# Editing a minibinder against a Daphnia pulex PPPDE domain-containing protein

The target is a PPPDE domain-containing protein from Daphnia pulex.

Target sequence: MSRSNAGAAYTYKLYFYAEVDSPNGREYSMRNEEILVKLGTLTDTSEKIEEVSYYTNPLNNLQLYKGAVKPTGLENLWGIAHHAYIVFKTQSWWWSIEKNDAGITIQRSKKIEFVRDKYRRTRRPESFTTGIGCEKSKIIHNRTVKQLVEFIQRKRFVDELYDVFLKNCQNFADKIYDDFF

Starting binder sequence: GLEKKIEKELDKILSKGLSREEEVEELFEFLLRLGKEYEIKKMPSEETMRMFADQVFRLYEIVLKQTGDEEIAFNFLYQITLIYFEQMMKLN

All structures and binding effects here are computed predictions, not measurements.

## Variant 1: R58E and Y84F

R58E reverses a charge on binder helix 3, and Y84F removes a hydroxyl on helix 4. The starting design, our first incumbent, has no reliable placement on the target, so neither old residue has known contacts.

Under these edits, predicted binding to the target is worse, and both are dropped. The variant cannot be placed reliably either, leaving the loss unexplained.

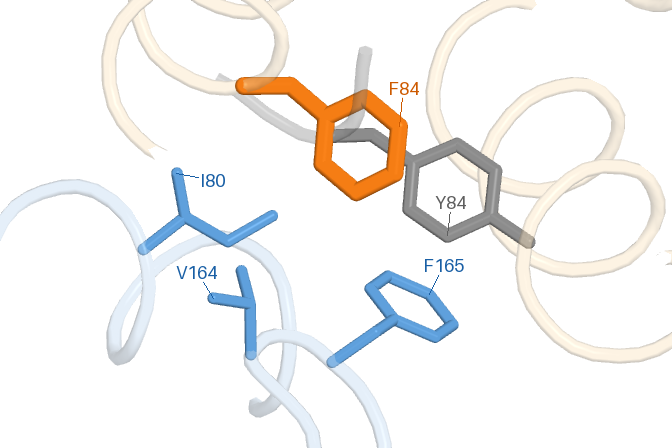
Y84F beside target I80, V164 and F165, with the old side chain gray, the new one orange and target residues blue. The close-ups each come from a single predicted structure, whose polar contacts are dashed; the text counts only contacts that most of the models share.

## Variant 2: I80E

Binder I80, on helix 4, changes from a branched hydrocarbon to a charged glutamate. Its original partners are unknown.

It seems that I80E, when placed in the incumbent, is unfavorable to predicted binding, so isoleucine stays. The docking remains uncertain, though one possibility is that this position needs a nonpolar side chain.

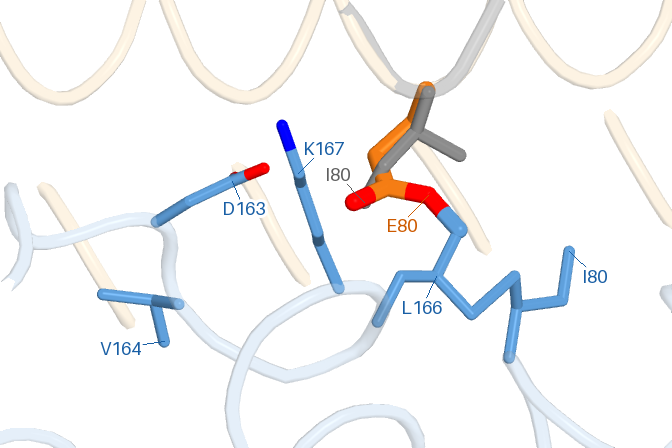
Binder I80E near target I80, D163, V164 and L166, with the old binder laid onto the new pose.

## Variant 3: F76Q

On binder helix 4, aromatic F76, whose contacts are also undefined, becomes a glutamine.

F76Q in the binder is expected to raise affinity for the target, and this variant becomes the incumbent. The complex now has a credible arrangement, with Q76 hydrogen bonding to the backbone of target Q63 and resting against L64 and Y65. A phenyl ring cannot make that bond, so the amide plausibly helps fix the helix in place.

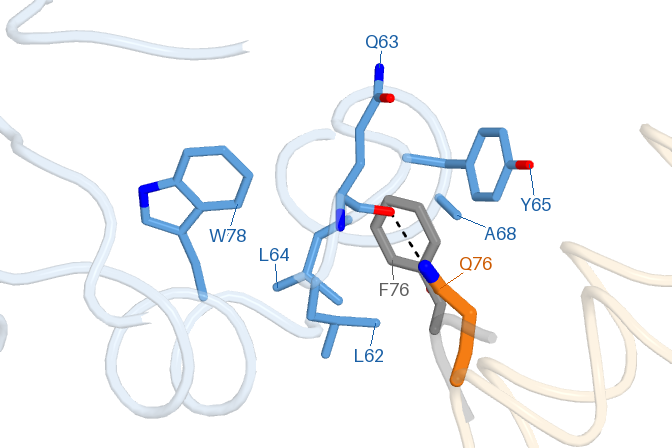
F76Q with target L62, Q63, L64 and Y65.

## Variant 4: T48S and M51E

Both edits lie on binder helix 3. T48, which touches target F165 and L166, loses a methyl group, while M51, which touches F165, becomes acidic.

Carrying T48S and M51E, the binder forms a predicted interaction with the target that roughly matches the incumbent's, and neither edit is adopted. S48 hydrogen bonds to target D163 and keeps L166, while E51 still meets F165. Elsewhere, some contacts appear, such as binder I83 with target N60, and others vanish, such as binder Y84 with target F165. Gains and losses may cancel.

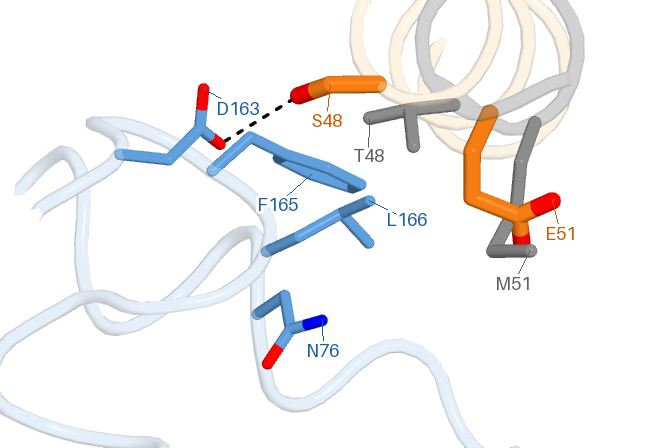
T48S and M51E with target N76, D163, F165 and L166.

## Variant 5: T67V and Y84I

Binder T67, on helix 3, lies against target Y65, and binder Y84 covers target I80, V164 and F165. Both become branched aliphatic residues.

Following these edits, the modelled complex shows impaired binding, and the incumbent stands. The binder no longer has a dependable position. Isoleucine may cover the hydrophobic patch less well than a broad ring, but its effect cannot be separated from that of T67V.

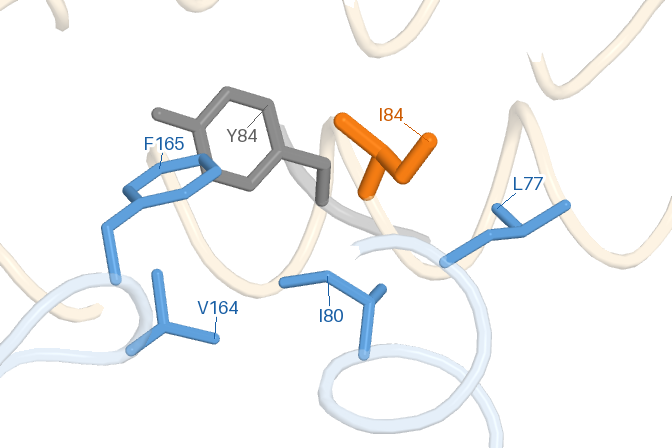
Y84I with target L77, I80, V164 and F165.

## Variant 6: L91A

L91, near the end of binder helix 4, contacts target D101 and Y162. Alanine trims its side chain to a methyl group.

Under L91A, computed binding is worse, and the edit is set aside. The binder's placement becomes uncertain, which suggests that this incumbent relies on the leucine to steady the end of the helix.

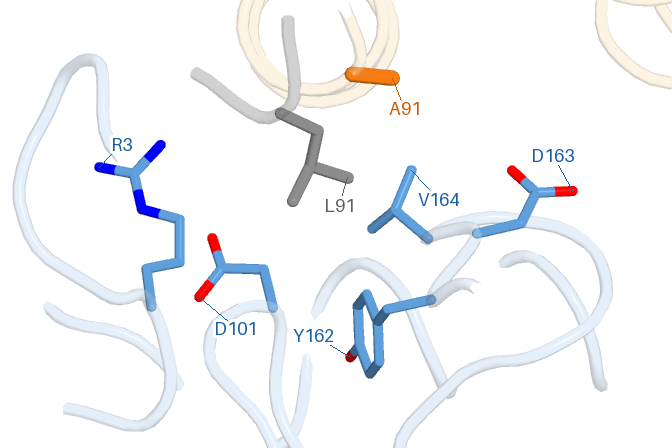
L91A with target R3, D101, Y162 and V164.

## Variant 7: F52Y and Q87I

Binder F52, on helix 3, sits among target L77, I80 and F165 and gains a hydroxyl. Binder Q87, on helix 4, touches target R3 and V164 and becomes nonpolar.

In the prediction, this pair seems highly unfavorable to binding when placed in the incumbent, and it is discarded. No trustworthy arrangement emerges. Burying a hydroxyl among hydrophobic residues could be costly, although Q87I may contribute too.

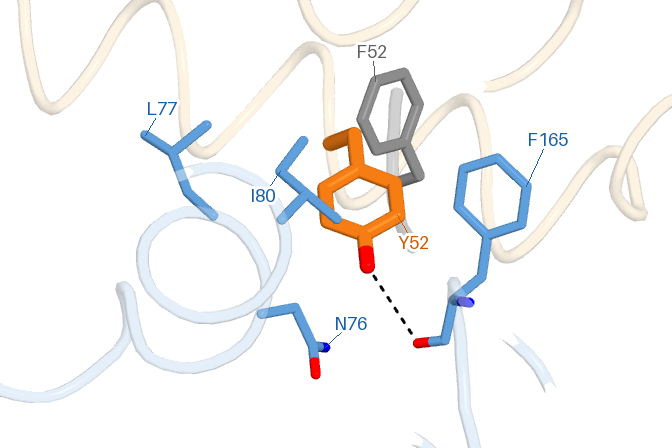
F52Y with target N76, L77, I80 and F165.

## Variant 8: K42F and F52M

K42, a binder loop residue without a steady target partner, becomes aromatic. F52 trades the ring that meets target L77, I80 and F165 for a flexible methionine.

These edits are expected to lower affinity sharply, so the incumbent remains. The new contacts cannot be assigned. Both variants that replace F52 fare badly, hinting that its ring suits this patch, but neither isolates it.

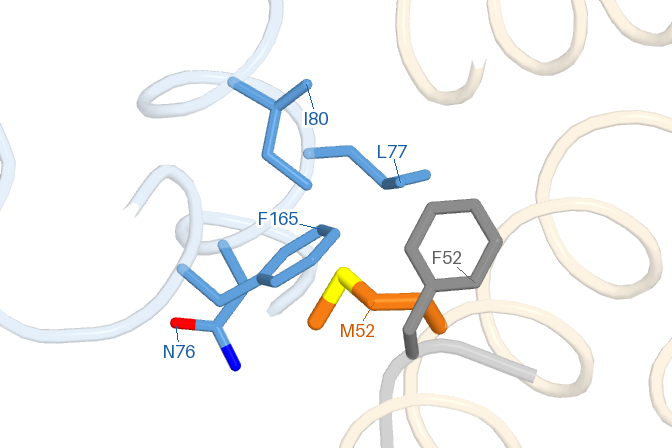
F52M with target N76, L77, I80 and F165.

## Variant 9: T48S and Q87R

T48S returns, now with an arginine at binder position 87. In the incumbent, T48 touches target F165 and L166, and Q87 touches target R3 and V164.

Carrying both edits, the binder is predicted to form a stronger interaction than the incumbent, which it replaces. S48 again bonds to target D163. R87 lies along target L59 and V164 and hydrogen bonds to Y162 and the backbone of target G79 and I80.

Arginine offers a long stem for packing and a tip rich in donors for backbone carbonyls. It is a likely source of the gain, although neither edit is tested alone, and M51E could have masked a benefit of T48S earlier.

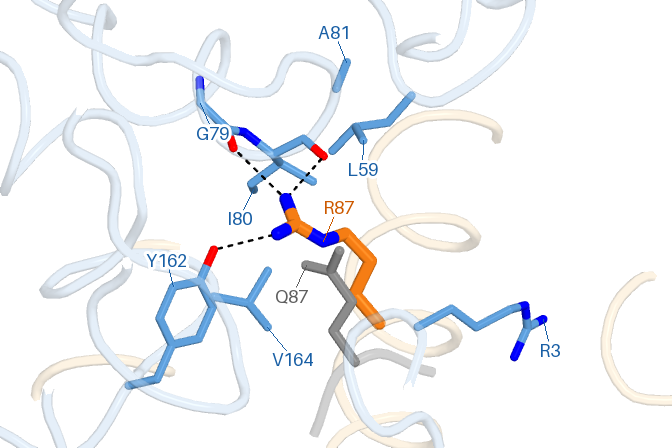
Q87R with target L59, G79, I80, Y162 and V164.

## Variant 10: Q79G and L91A

Two side chains on binder helix 4 are cut back: Q79, which rests on target L62, and L91, which contacts target D101 and Y162.

Following these edits, the complex shows improved predicted binding, and both enter the incumbent. G79 only grazes target L62, and A91 only grazes D101, so the contacts do not explain the gain. L91A alone was unfavorable in variant 6. Perhaps R87, now bonded to target Y162, makes the leucine dispensable, or perhaps Q79G outweighs its loss.

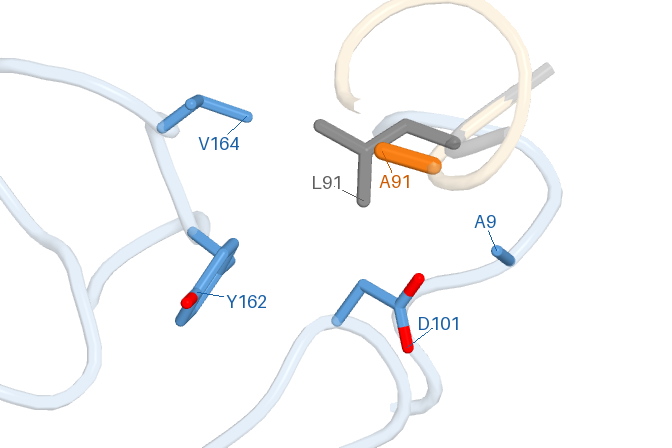
L91A with target A9, D101, Y162 and V164.

## Variant 11: K41S, K42T and R87W

Two binder loop lysines become small polar residues. K41 has no steady contact, and K42 brushes target N5, A6, G7 and L161. Tryptophan replaces R87, which bonds to target G79, I80 and Y162.

Under these edits, predicted binding is far worse, and none is kept. Neither loop residue engages the target. W87 meets target L59, D101 and V164 but makes none of arginine's hydrogen bonds, and binder Q76 loses its bond to the backbone of target Y65. Bulk probably cannot replace that polar network, though the loop edits may share the cost.

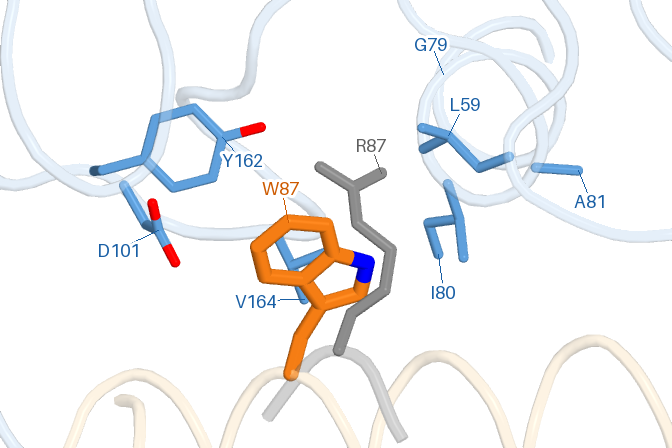
R87W with target L59, G79, I80, D101, Y162 and V164.

## Variant 12: Y84T and R87N

Binder Y84, against target I80 and V164, and binder R87, bonded to target G79, I80 and Y162, both become short polar residues.

Placed in the incumbent, this pair seems strongly unfavorable to modelled binding and is rejected. The binder has no well-defined seat on the target. Asparagine can donate hydrogen bonds but probably lacks the reach, while threonine offers much less packing surface than tyrosine.

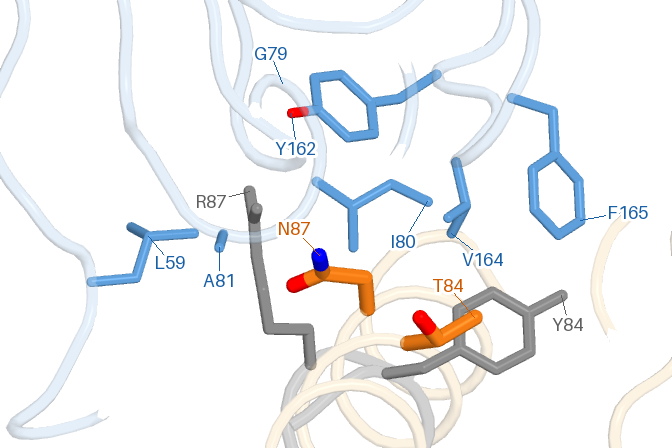
R87N and Y84T with target G79, I80, Y162, V164 and F165.

## Variant 13: D11E, K42L and K90E

Binder D11, on helix 1, and K90, on helix 4, have no steady target contacts, and both become glutamate. K42, which skims target N5, A6, G7 and L161, becomes leucine.

Together these edits are expected to raise affinity, and all three are carried forward. L42 settles against target L161, E90 lightly touches target S4 and D101, and binder A91 now packs against D101. E11 still has no steady partner. The hydrophobic pairing of two leucines is a reasonable explanation, but no variant separates the three edits.

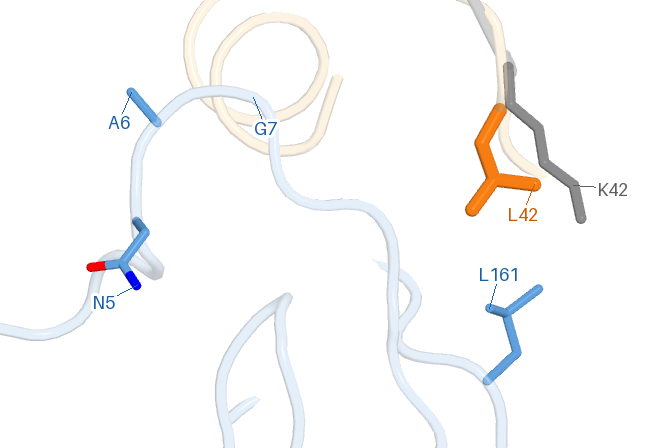
K42L with target N5, A6, G7 and L161.

## Variant 14: M88R and E90D

On binder helix 4, M88 makes glancing contact with target V164 and becomes arginine. E90, just within reach of target S4 and D101, is shortened by one carbon.

Carrying these edits, the binder forms a much weaker predicted interaction than the incumbent, which is retained. R88 presses against target V164, and D90 has no lasting contact. A charge beside a nonpolar valine may be poorly solvated, though these modest contact changes do not fully explain so large a drop.

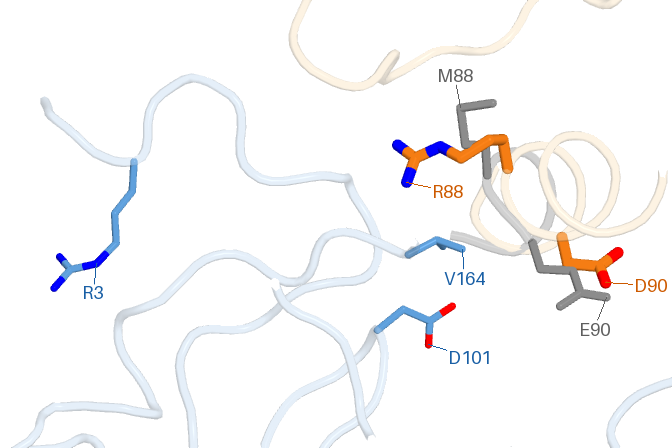
E90D and M88R with target R3, D101 and V164.

## Variant 15: Q55R and L59I

On helix 3, binder Q55 lies against target L74, L77 and F165, and binder L59 against target A68 and L77. The edits add a charge at one position and move a branch point at the other.

Following them, the modelled complex shows severely impaired binding, and both are dropped. With the docking unresolved, the cause is uncertain. Arginine may be too large or too polar here, and isoleucine may fit the helical face less well.

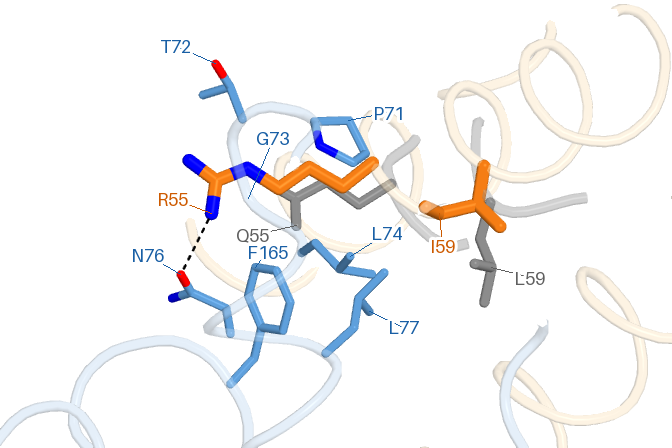
Binder Q55R and L59I with target T72, L74, L77 and F165.

## Variant 16: S48R and T67V

Binder S48, which bonds to target D163 and touches L166, grows into arginine. Binder T67, against target Y65, swaps its hydroxyl for a methyl.

Under this pair, computed binding is much worse, so the incumbent holds. V67 still meets target Y65 and R48 still meets L166, but the D163 bond is gone. Binder M51 loses target F165 and L166, and binder Q55 loses F165, while new hydrogen bonds form to target N76 and N60. The long arginine may disturb neighboring packing, although T67V appears only in unfavorable variants and could also matter.

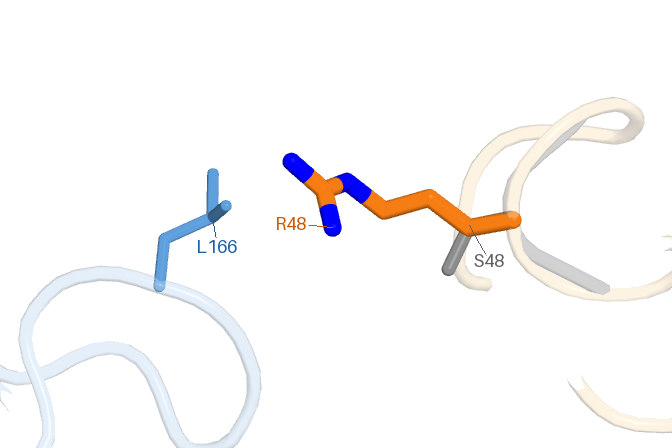
S48R beside target L166, with the old binder laid onto the new pose.

## Variant 17: Q55L and I83Y

Binder Q55, against target L74, L77 and F165, becomes leucine. Binder I83, on helix 4 among target N60, L62, I80 and A81, becomes tyrosine.

It seems that these edits, when placed in the incumbent, are very unfavorable to predicted binding, and neither is kept. The complex cannot be modelled with confidence. Tyrosine may overfill the space around I83, or the amide of Q55 may matter despite its nonpolar neighbors.

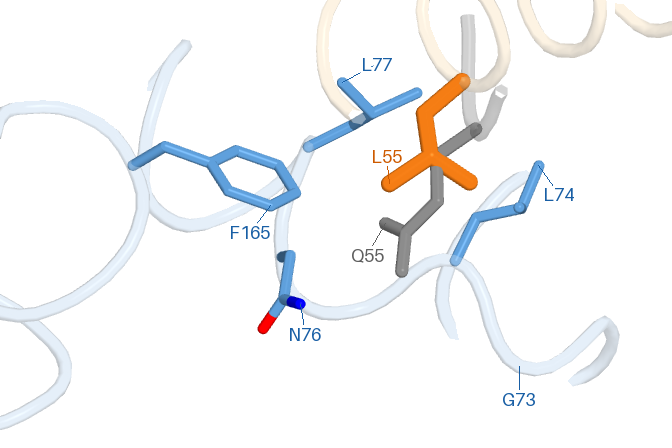
Q55L with target G73, L74, N76, L77 and F165.

## The final design

The best design is variant 13, which carries D11E, K42L, T48S, F76Q, Q79G, Q87R, K90E and L91A. It is predicted to bind far better than the start, with a confidently modelled interface.

Final binder sequence: GLEKKIEKELEKILSKGLSREEEVEELFEFLLRLGKEYEIKLMPSEESMRMFADQVFRLYEIVLKQTGDEEIAFNQLYGITLIYFERMMEAN

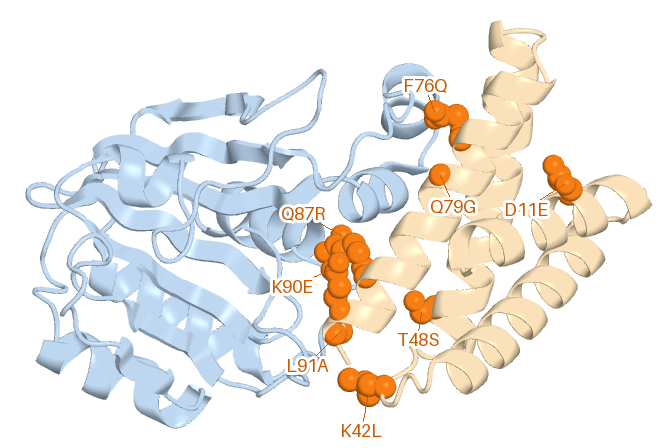
The whole final complex, with the target pale blue, the binder pale orange and side chains that differ from the start as orange spheres.

## What this target wants from a binder

The predictions favor a largely hydrophobic face on binder helices 3 and 4. Binder M51, F52, Q55 and L59 together cover target A68, L74, L77, I80, F165 and L166, while binder I80, I83 and Y84 gather around target I80. Binder V63, T67 and I72 surround target Y65, and a leucine at loop position 42 reaches target L161.

They also favor polar side chains of the right length around that face. Glutamine at binder position 76, the only gain shown by a single edit, bonds to the backbone of target Q63 and Y65. A small serine at 48 bonds to target D163, and a long arginine at 87 links target G79, I80 and Y162. Small residues at 79 and 91 are favored as a pair with S48 and R87 present.

The predictions argue against glutamate at binder position 80 and against trimming L91 without those accompanying changes. Less directly, since the edits come in groups, they discourage replacing binder F52, Q55, I83, Y84 or R87, and placing arginine at 48 or 88.